# A nanobody against a DUF7336 domain-containing protein

An arginine stands out at this site, just where a short loop of glycine, proline and asparagine runs into a strand, with a stretch of acidic residues nearby. It belongs to the target, a DUF7336 domain-containing protein from a viral metagenome. Nothing here comes from an assay: structures and effects on binding alike are a model's predictions.

Target sequence: MAMVYLLVTGEYSDYSVKGVCSTKERAEALVKEYCELRVEEMELNGIPCPPKGYHCFCVGMRLSSGVVDYHERCDRGETPEFDVGPNRIVWTGFARDTRHAIKITNEKRIQELARRDLQGADKLEHF

Starting nanobody: QVQLVESGGGLVQPGRSLRLSCAASGYPIVSYHNAWYRQAPGKQRELVASIFKNGLTDYADSVKGRFTISRDNGKNTVYLQMNSLKPEDTAVYYCNVRYPDYWGQGTQVTVSS

The two are predicted to dock like this:
Amino acid sequence: MAMVYLLVTGEYSDYSVKGVCSTKERAEALVKEYCELRVEEMELNGIPCPPKGYHCFCVGMRLSSGVVDYHERCDRGETPEFDVGPNRIVWTGFARDTRHAIKITNEKRIQELARRDLQGADKLEHF
Amino acid sequence: QVQLVESGGGLVQPGRSLRLSCAASGYPIVSYHNAWYRQAPGKQRELVASIFKNGLTDYADSVKGRFTISRDNGKNTVYLQMNSLKPEDTAVYYCNVRYPDYWGQGTQVTVSS
């Protein structure tokens, strides 16, 4: 995937994009000329399009029980991802509908439980 | 380049409280999944608390009810409030931001008489 290089200033509420470069070398040269500029990398066209008939969903699920804590459409340009807490997971990704999103999240839950069982067995052997 | 700075660790007696802070400049860490890990001597690093992008929180069973993760968007800071501390909570505590995977240097918490 092609990368672009943002020239930025400030932080939080003062954050401002001043320009974009197609090459890192150009961006770094400008940072030398303008000491308050920083370079941030960004993937060109990095926000993926859902397949036809798919939408972005966010699903939260308890690991041990599979109880769904949370589900919604993700309309903020979220990148598909999977996050794991101590006892919960959150899946973001493309699905046809809520039921399909929950099914995918449950598949990820089962995979994570299996991963933890292998790690738990290793830890117990070392004690 | 992102630097996470933890603070608030120290030596305390059992039953007391500490509040850990994790701050960053140049990166909006509070917009992402934030976590606290800990590592006791001779043990593997353990995930203690998470706050997900949507604000949902999650805790390891060993700390649930005693520890609270939170964040302050205005200060770009993540906190771990640790109440009713026990000797088994003694560890180096690390803050973490996932995707990309950024870590702090750690802050020591020691709970002993």

Numbering is sequential along each chain and follows no antibody scheme. The arginine is target Arg88, and at the start binder Phe52, Leu56 and Asp58, all in CDR2, lie against it. Each round makes substitutions in the reference, the best design so far, and is compared with it.

## Round 1: Val30Arg + Ser31Arg + Tyr99Val

Predicted binding is essentially unchanged. In CDR1, Arg30 grazes target Tyr15 and Arg31 forms a salt bridge with target Glu40, where neither old residue has a lasting contact. In CDR3, Val99 gives up the tyrosine's hydrogen bond to the backbone of target Phe82. Gain and loss may cancel, and the starting design remains the reference.

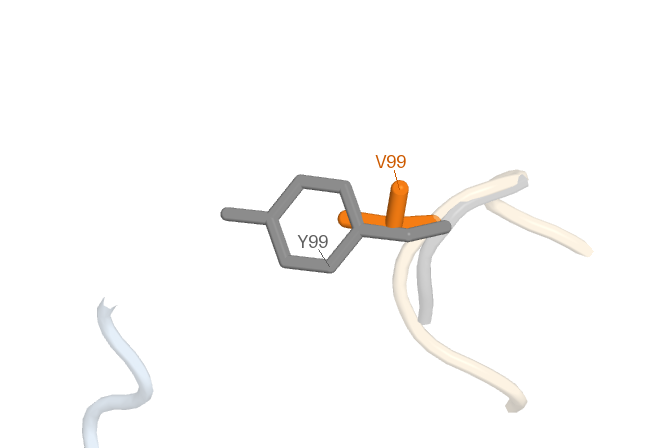
Tyr99Val, with the old side chain gray and the new one orange; target residues, blue in other close-ups, are too distant to be drawn. Only one of the repeated predictions is pictured each time, with dashes for its possible hydrogen bonds; the text follows the consensus of the predictions, so the two can differ.

## Round 2: His33Leu + Lys53Asn + Asp58Val

Predicted affinity is far lower, and the variant cannot be placed reliably on the target. In the reference, His33 rests on target Asp83, Lys53 pairs with target Glu78 and Glu81, and Asp58 hydrogen-bonds to the backbone of target Asn87 and Arg88. Asparagine lacks the lysine's charge and a valine side chain cannot accept hydrogen bonds, but the blame cannot be divided.

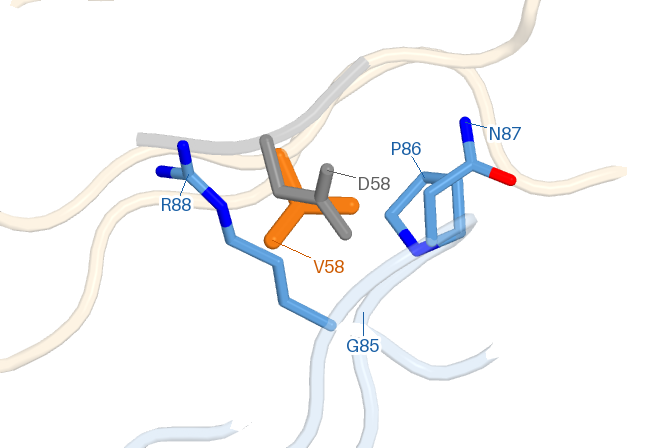
Asp58Val beside target Gly85, Pro86, Asn87 and Arg88.

## Round 3: Asp58Glu + Arg98Glu + Tyr99Leu

This set is predicted to weaken binding greatly, and no dependable pose emerges. Glu58 keeps the charge but may be too long to meet the target loop's backbone. The other substitutions remove the side chains that hydrogen-bond to the backbone of target Val84 and Phe82.

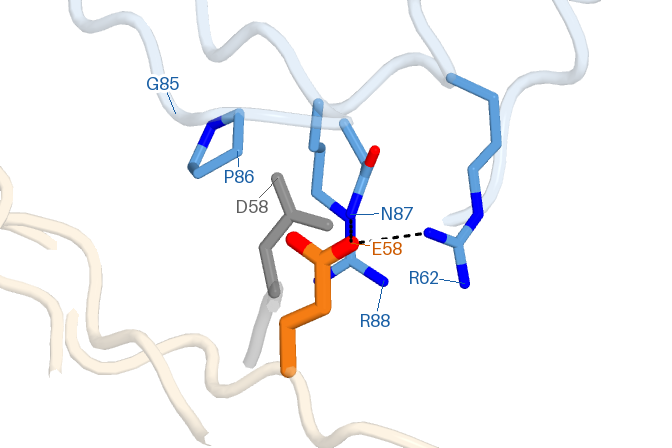
Asp58Glu with target Arg62 and Gly85 through Arg88.

## Round 4: Ser31Arg

Alone, Ser31Arg leaves predicted binding about where it is. Neither serine nor arginine holds a target contact, so the salt bridge to target Glu40 from round 1 does not reliably recur.

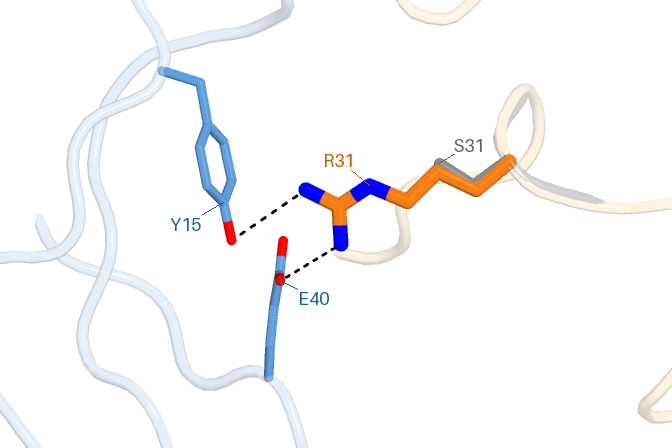
Ser31Arg near target Tyr15 and Glu40.

## Round 5: Ser50Thr + Leu56Asp + Tyr59Leu

The variant roughly matches the reference in silico and is not kept. Thr50 turns a light touch into a hydrogen bond to the backbone of target Val84, and Asp56 replaces packing against target Arg88 with a salt bridge. Leu59 retains the main-chain bond to target Asn87. Other bonds come and go, with binder Thr57 losing target Arg88 and binder Asp61 losing target Asn87, perhaps offsetting the gains.

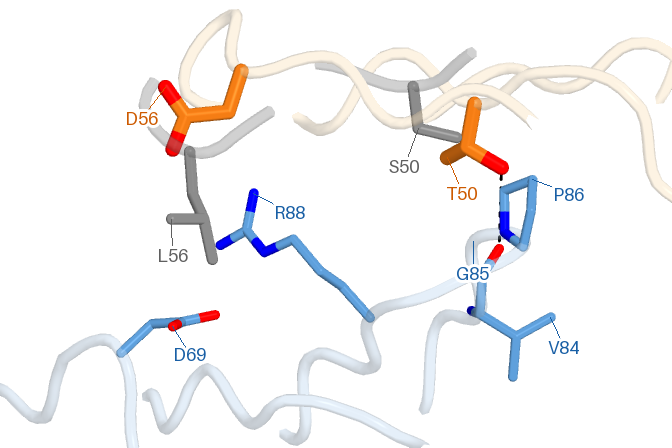
Ser50Thr and Leu56Asp with target Asp69, Val84, Gly85, Pro86 and Arg88.

## Round 6: Ile29Ser + Asn54Asp + Thr57Pro

Predicted binding is improved, and all three substitutions enter the reference. Asp54 lies against target Tyr70, as the asparagine does, and adds a salt bridge to target Arg88. Pro57 gives up a main-chain bond to that arginine, while Ser29 brushes target Tyr12. Nearby, binder Asp58 gains a salt bridge to target Arg62, and binder Lys53 trades its bridge to target Glu78 for a hydrogen bond to target Thr92.

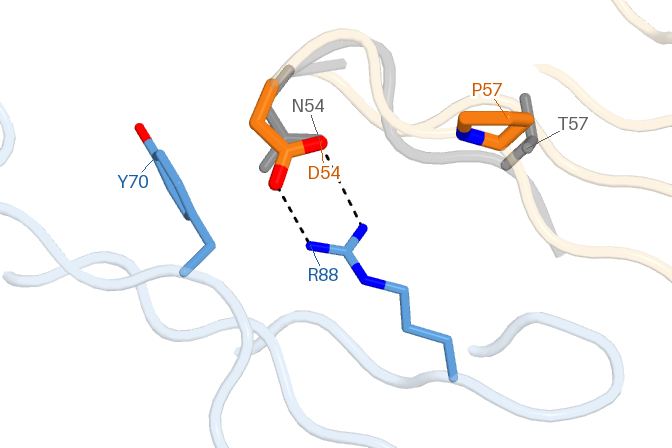
Asn54Asp and Thr57Pro with target Tyr70 and Arg88.

## Round 7: Ser29Thr + Asp58Val + Tyr99His

The combination badly underperforms in silico and yields no trustworthy pose. Ser29 only brushes the target, and Tyr99 now rests on target Glu81. Asp58 has much more to lose, both its backbone bonds and its bridge to target Arg62, making the valine the likeliest cause, though it is not isolated.

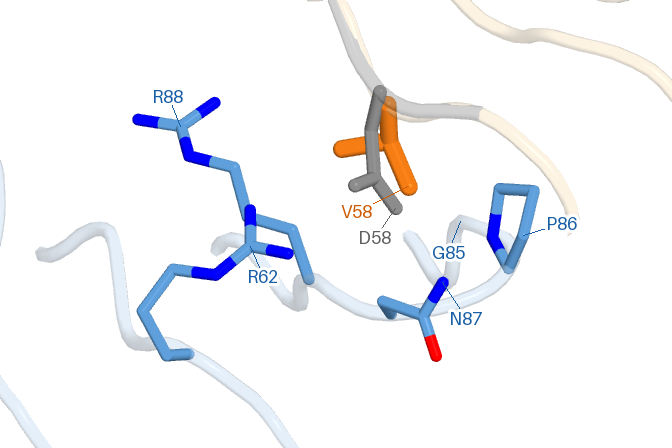
Asp58Val alongside target Arg62 and Gly85 through Arg88.

## Round 8: Asp54Asn

Restoring the asparagine lowers predicted affinity. Contact with target Tyr70 survives, but the salt bridge to target Arg88 goes, as do the links from binder Lys53 to target Thr92 and from binder Asp58 to target Arg62. Because amide and carboxylate are nearly the same shape, the charge probably accounts for at least part of the gain in round 6.

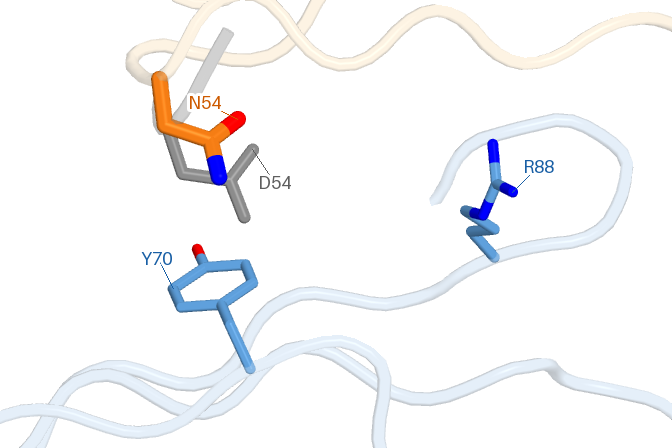
Asp54Asn beside target Tyr70 and Arg88.

## Round 9: His33Pro + Ser50Leu + Arg98Ser + Tyr99Gln

Predicted binding is reduced, and the nanobody shifts on the target. Pro33 loses the histidine's contact with target Asp83, while Leu50 and Ser98, like their predecessors, make only glancing contacts. Gln99 stays against target Glu81 and adds a hydrogen bond to the backbone of target Phe82, which evidently does not compensate.

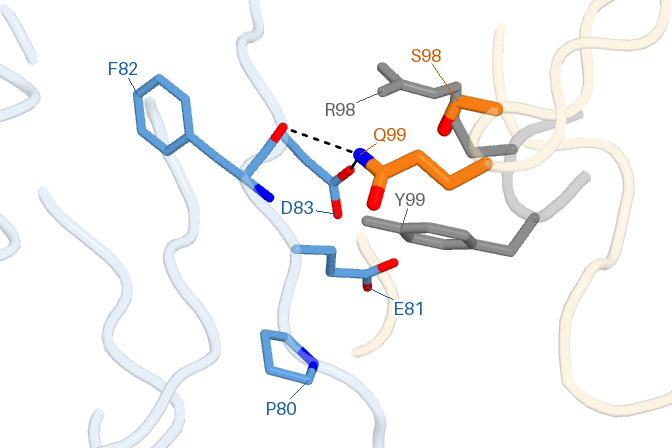
Tyr99Gln and Arg98Ser with target Pro80 through Asp83.

## Round 10: Tyr99Val

Tyr99Val is about neutral for predicted affinity, and the reference stands. The tyrosine leans on target Glu81, whereas the smaller valine scarcely reaches it, suggesting that the aromatic ring contributes little.

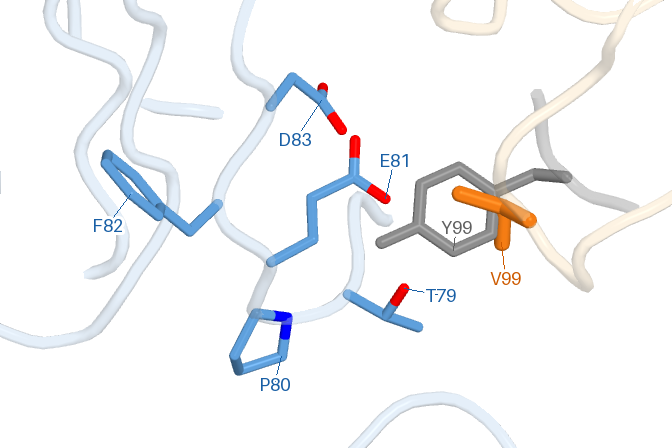
Tyr99Val next to target Thr79 through Asp83.

## Round 11: Phe52Asn + Asp54Trp + Tyr99Leu

Predicted affinity falls steeply, with no credible pose. Phe52 normally spreads across target Asp83, Val84, Gly85, Arg88 and Val90, a surface that a small polar asparagine is unlikely to cover. Trp54 also removes the charge that pairs with target Arg88. Given round 10, Leu99 is the least suspect.

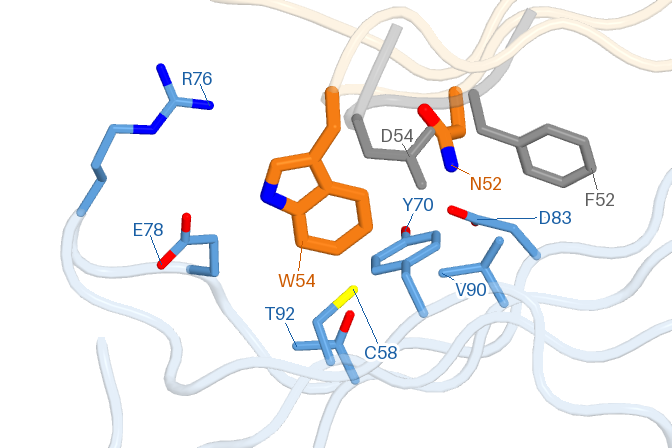
Asp54Trp and Phe52Asn among target residues including Tyr70, Asp83, Val90 and Thr92.

## Round 12: Val30Arg + Ser31Arg + Arg98Pro + Tyr99Val

Together these are predicted to strengthen binding, and the variant becomes the reference. The contacts do not explain why. Neither new arginine engages the target consistently, Pro98 drops faint contacts with target Phe82 and Asp83, and Val99 takes the tyrosine's place against target Glu81. A stiffer CDR3 or longer-range attraction to the acidic surface is possible but unproven.

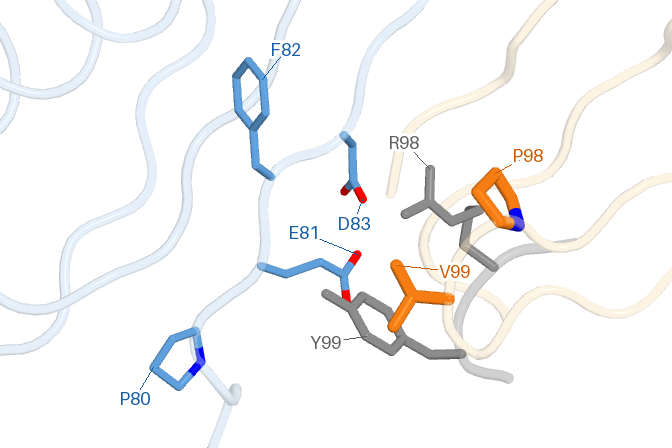
Tyr99Val and Arg98Pro with target Pro80 through Asp83.

## Round 13: Tyr27Ile

Tyr27Ile outperforms the reference in silico and is carried forward. The tyrosine skims target Glu40, and the isoleucine has no persistent target contact. Further along CDR1, however, binder Arg30 gains a salt bridge to target Glu81, and binder Arg31 gains one to target Glu72. The effect appears indirect, perhaps a resettling of the loop that brings its arginines to the acids.

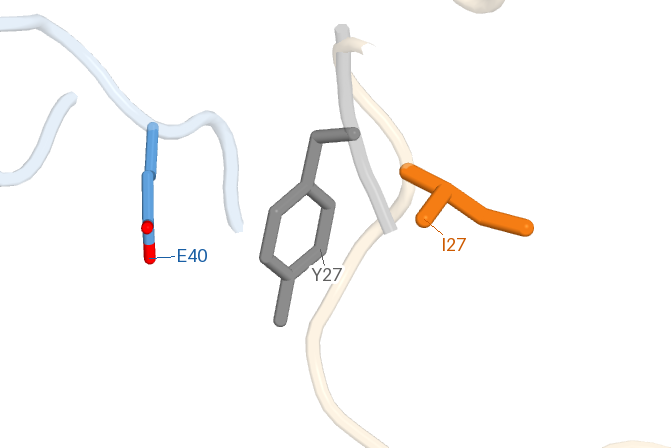
Tyr27Ile near target Glu40.

## Round 14: Ser50Pro + Phe52Tyr + Asp54Tyr + Asp58Glu

Predicted binding is sharply reduced, and the complex cannot be modelled with confidence. Tyr52 adds a hydroxyl to a ring lying against target Val84, Ile89 and Val90. Tyr54 removes a charge facing target Arg88, Glu58 lengthens the side chain that grips the target loop, and Pro50 may distort the binder's backbone. Any of these could contribute.

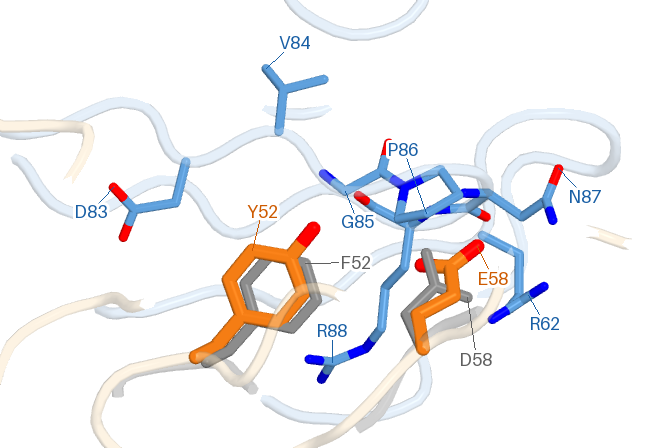
Asp58Glu and Phe52Tyr with target Arg62 and Asp83 through Arg88.

## Round 15: His33Tyr + Asp54Asn + Val99Phe + Asp101Asn

This variant has much lower predicted affinity. Tyr33 keeps contact with target Asp83 and bonds to the backbone of target Val84, Phe99 touches only lightly, and position 101 stays out of contact. Asn54 forfeits the bridge to target Arg88, and the CDR1 arginines lose target Glu72, Glu78 and Glu81. New bridges from binder Lys53 to target Glu81 and binder Asp58 to target Arg88 apparently cannot make up the loss.

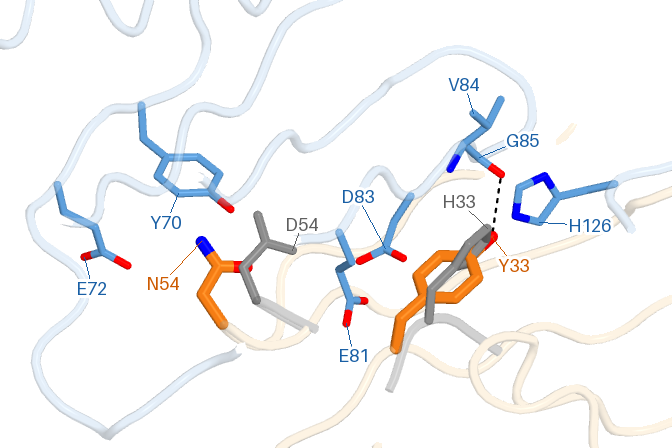
His33Tyr and Asp54Asn with target residues including Tyr70, Glu72, Glu81, Asp83 and Val84.

## Round 16: Arg31Gly + His33Phe + Tyr59Phe + Val99Pro

In silico, this set underperforms by a wide margin. Phe33, Phe59 and Pro99 preserve their predecessors' contacts, but Gly31 abandons the salt bridges to target Glu72 and Glu78. Binder Lys53 replaces binder Arg30 at target Glu81 and leaves target Cys58, while binder Phe52 slips off target Val84. The disturbance thus extends beyond the substituted positions.

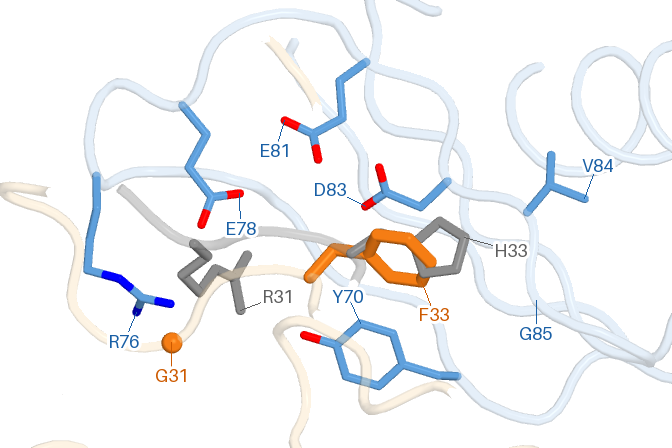
His33Phe and Arg31Gly with target residues including Arg76, Glu78, Glu81, Asp83 and Val84.

## Round 17: Arg30Tyr + Arg31Tyr + Phe52Tyr + Tyr59Trp

These substitutions are predicted to weaken binding severely, leaving the pose uncertain. Neutral tyrosines cannot reproduce the CDR1 salt bridges, Tyr52 again brings a hydroxyl to a largely nonpolar patch, and Trp59 adds bulk where the main chain bonds to target Asn87. Their separate costs are unknown.

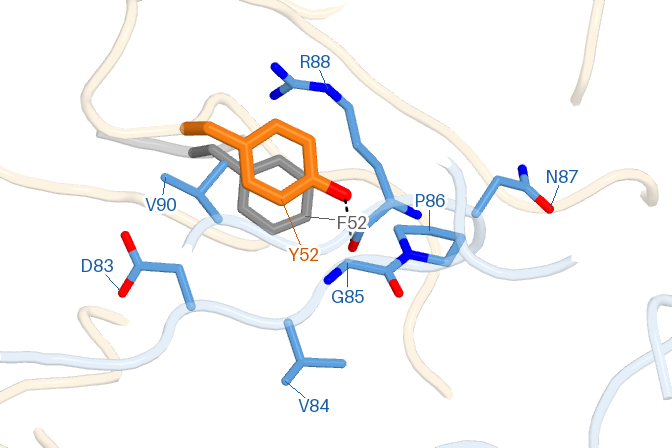
Phe52Tyr with target Asp83 through Arg88 and Val90.

## Round 18: Phe52Arg

Phe52Arg alone makes predicted affinity far lower, and no reliable pose remains. The phenyl ring covers target Val84, Gly85, Ile89 and Val90, along with target Asp83 and Arg88. A flexible cation probably fits this surface poorly and may be repelled by the target arginine, despite the neighbouring acid.

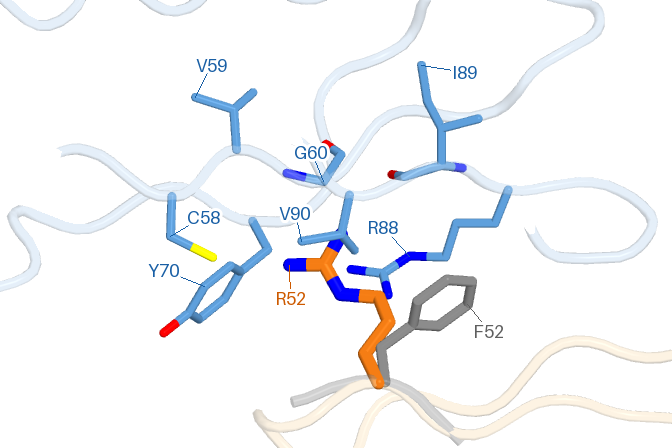
Phe52Arg with target residues including Tyr70, Arg88, Ile89 and Val90.

## Round 19: His33Phe

With His33Phe, predicted binding is greatly reduced. The new ring still meets target Asp83 but leaves target Val84. Binder Arg30 loses target Glu81, and binder Arg31 takes up that acid while losing target Glu72. Since variants with leucine, proline or tyrosine here also fare worse, a compact polar ring may best suit the space beside target Asp83.

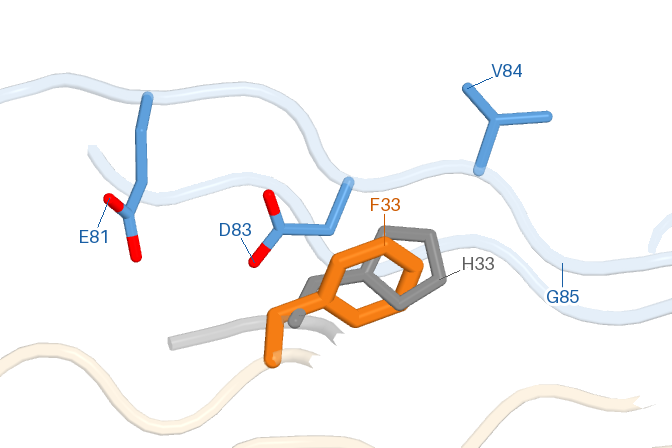
His33Phe beside target Glu81, Asp83, Val84 and Gly85.

## The final design

The best design is the reference from round 13, carrying Tyr27Ile + Ile29Ser + Val30Arg + Ser31Arg + Asn54Asp + Thr57Pro + Arg98Pro + Tyr99Val. Its predicted binding is much improved over the start, and its interface is modelled with confidence.

Final sequence: QVQLVESGGGLVQPGRSLRLSCAASGIPSRRYHNAWYRQAPGKQRELVASIFKDGLPDYADSVKGRFTISRDNGKNTVYLQMNSLKPEDTAVYYCNVPVPDYWGQGTQVTVSS

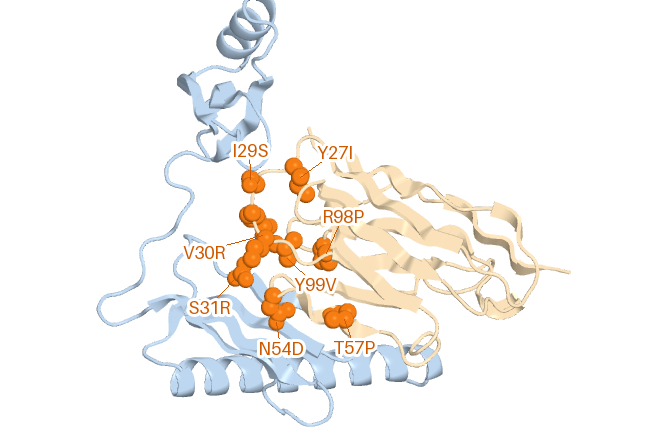
The whole final complex, with the target pale blue, the binder pale orange and side chains that differ from the start as orange spheres.

## What this target wants from a binder

The predictions favor a CDR2 that combines an aromatic anchor with short acids. Binder Phe52 covers the patch around target Val84 and Val90, and binder Asp54 pairs with target Arg88; single substitutions support both. Binder Asp58 holds the backbone of target Asn87 and Arg88 and pairs with target Arg62. Every variant replacing it fares far worse, though none changes it alone.

In CDR1, the predictions favor His33 against target Asp83 and Val84, with arginines at 30 and 31 facing target Glu81, Glu72 and Glu78. Those arginines settle on these acids only once isoleucine replaces binder Tyr27. Binder position 99 is more permissive, accepting tyrosine or valine.

The clearest things to avoid are arginine at binder position 52, phenylalanine at 33 and loss of the charge at 54. Combined substitutions also argue against tyrosine at 52, a longer or nonpolar side chain at 58, and removing the CDR1 arginines once they are engaged.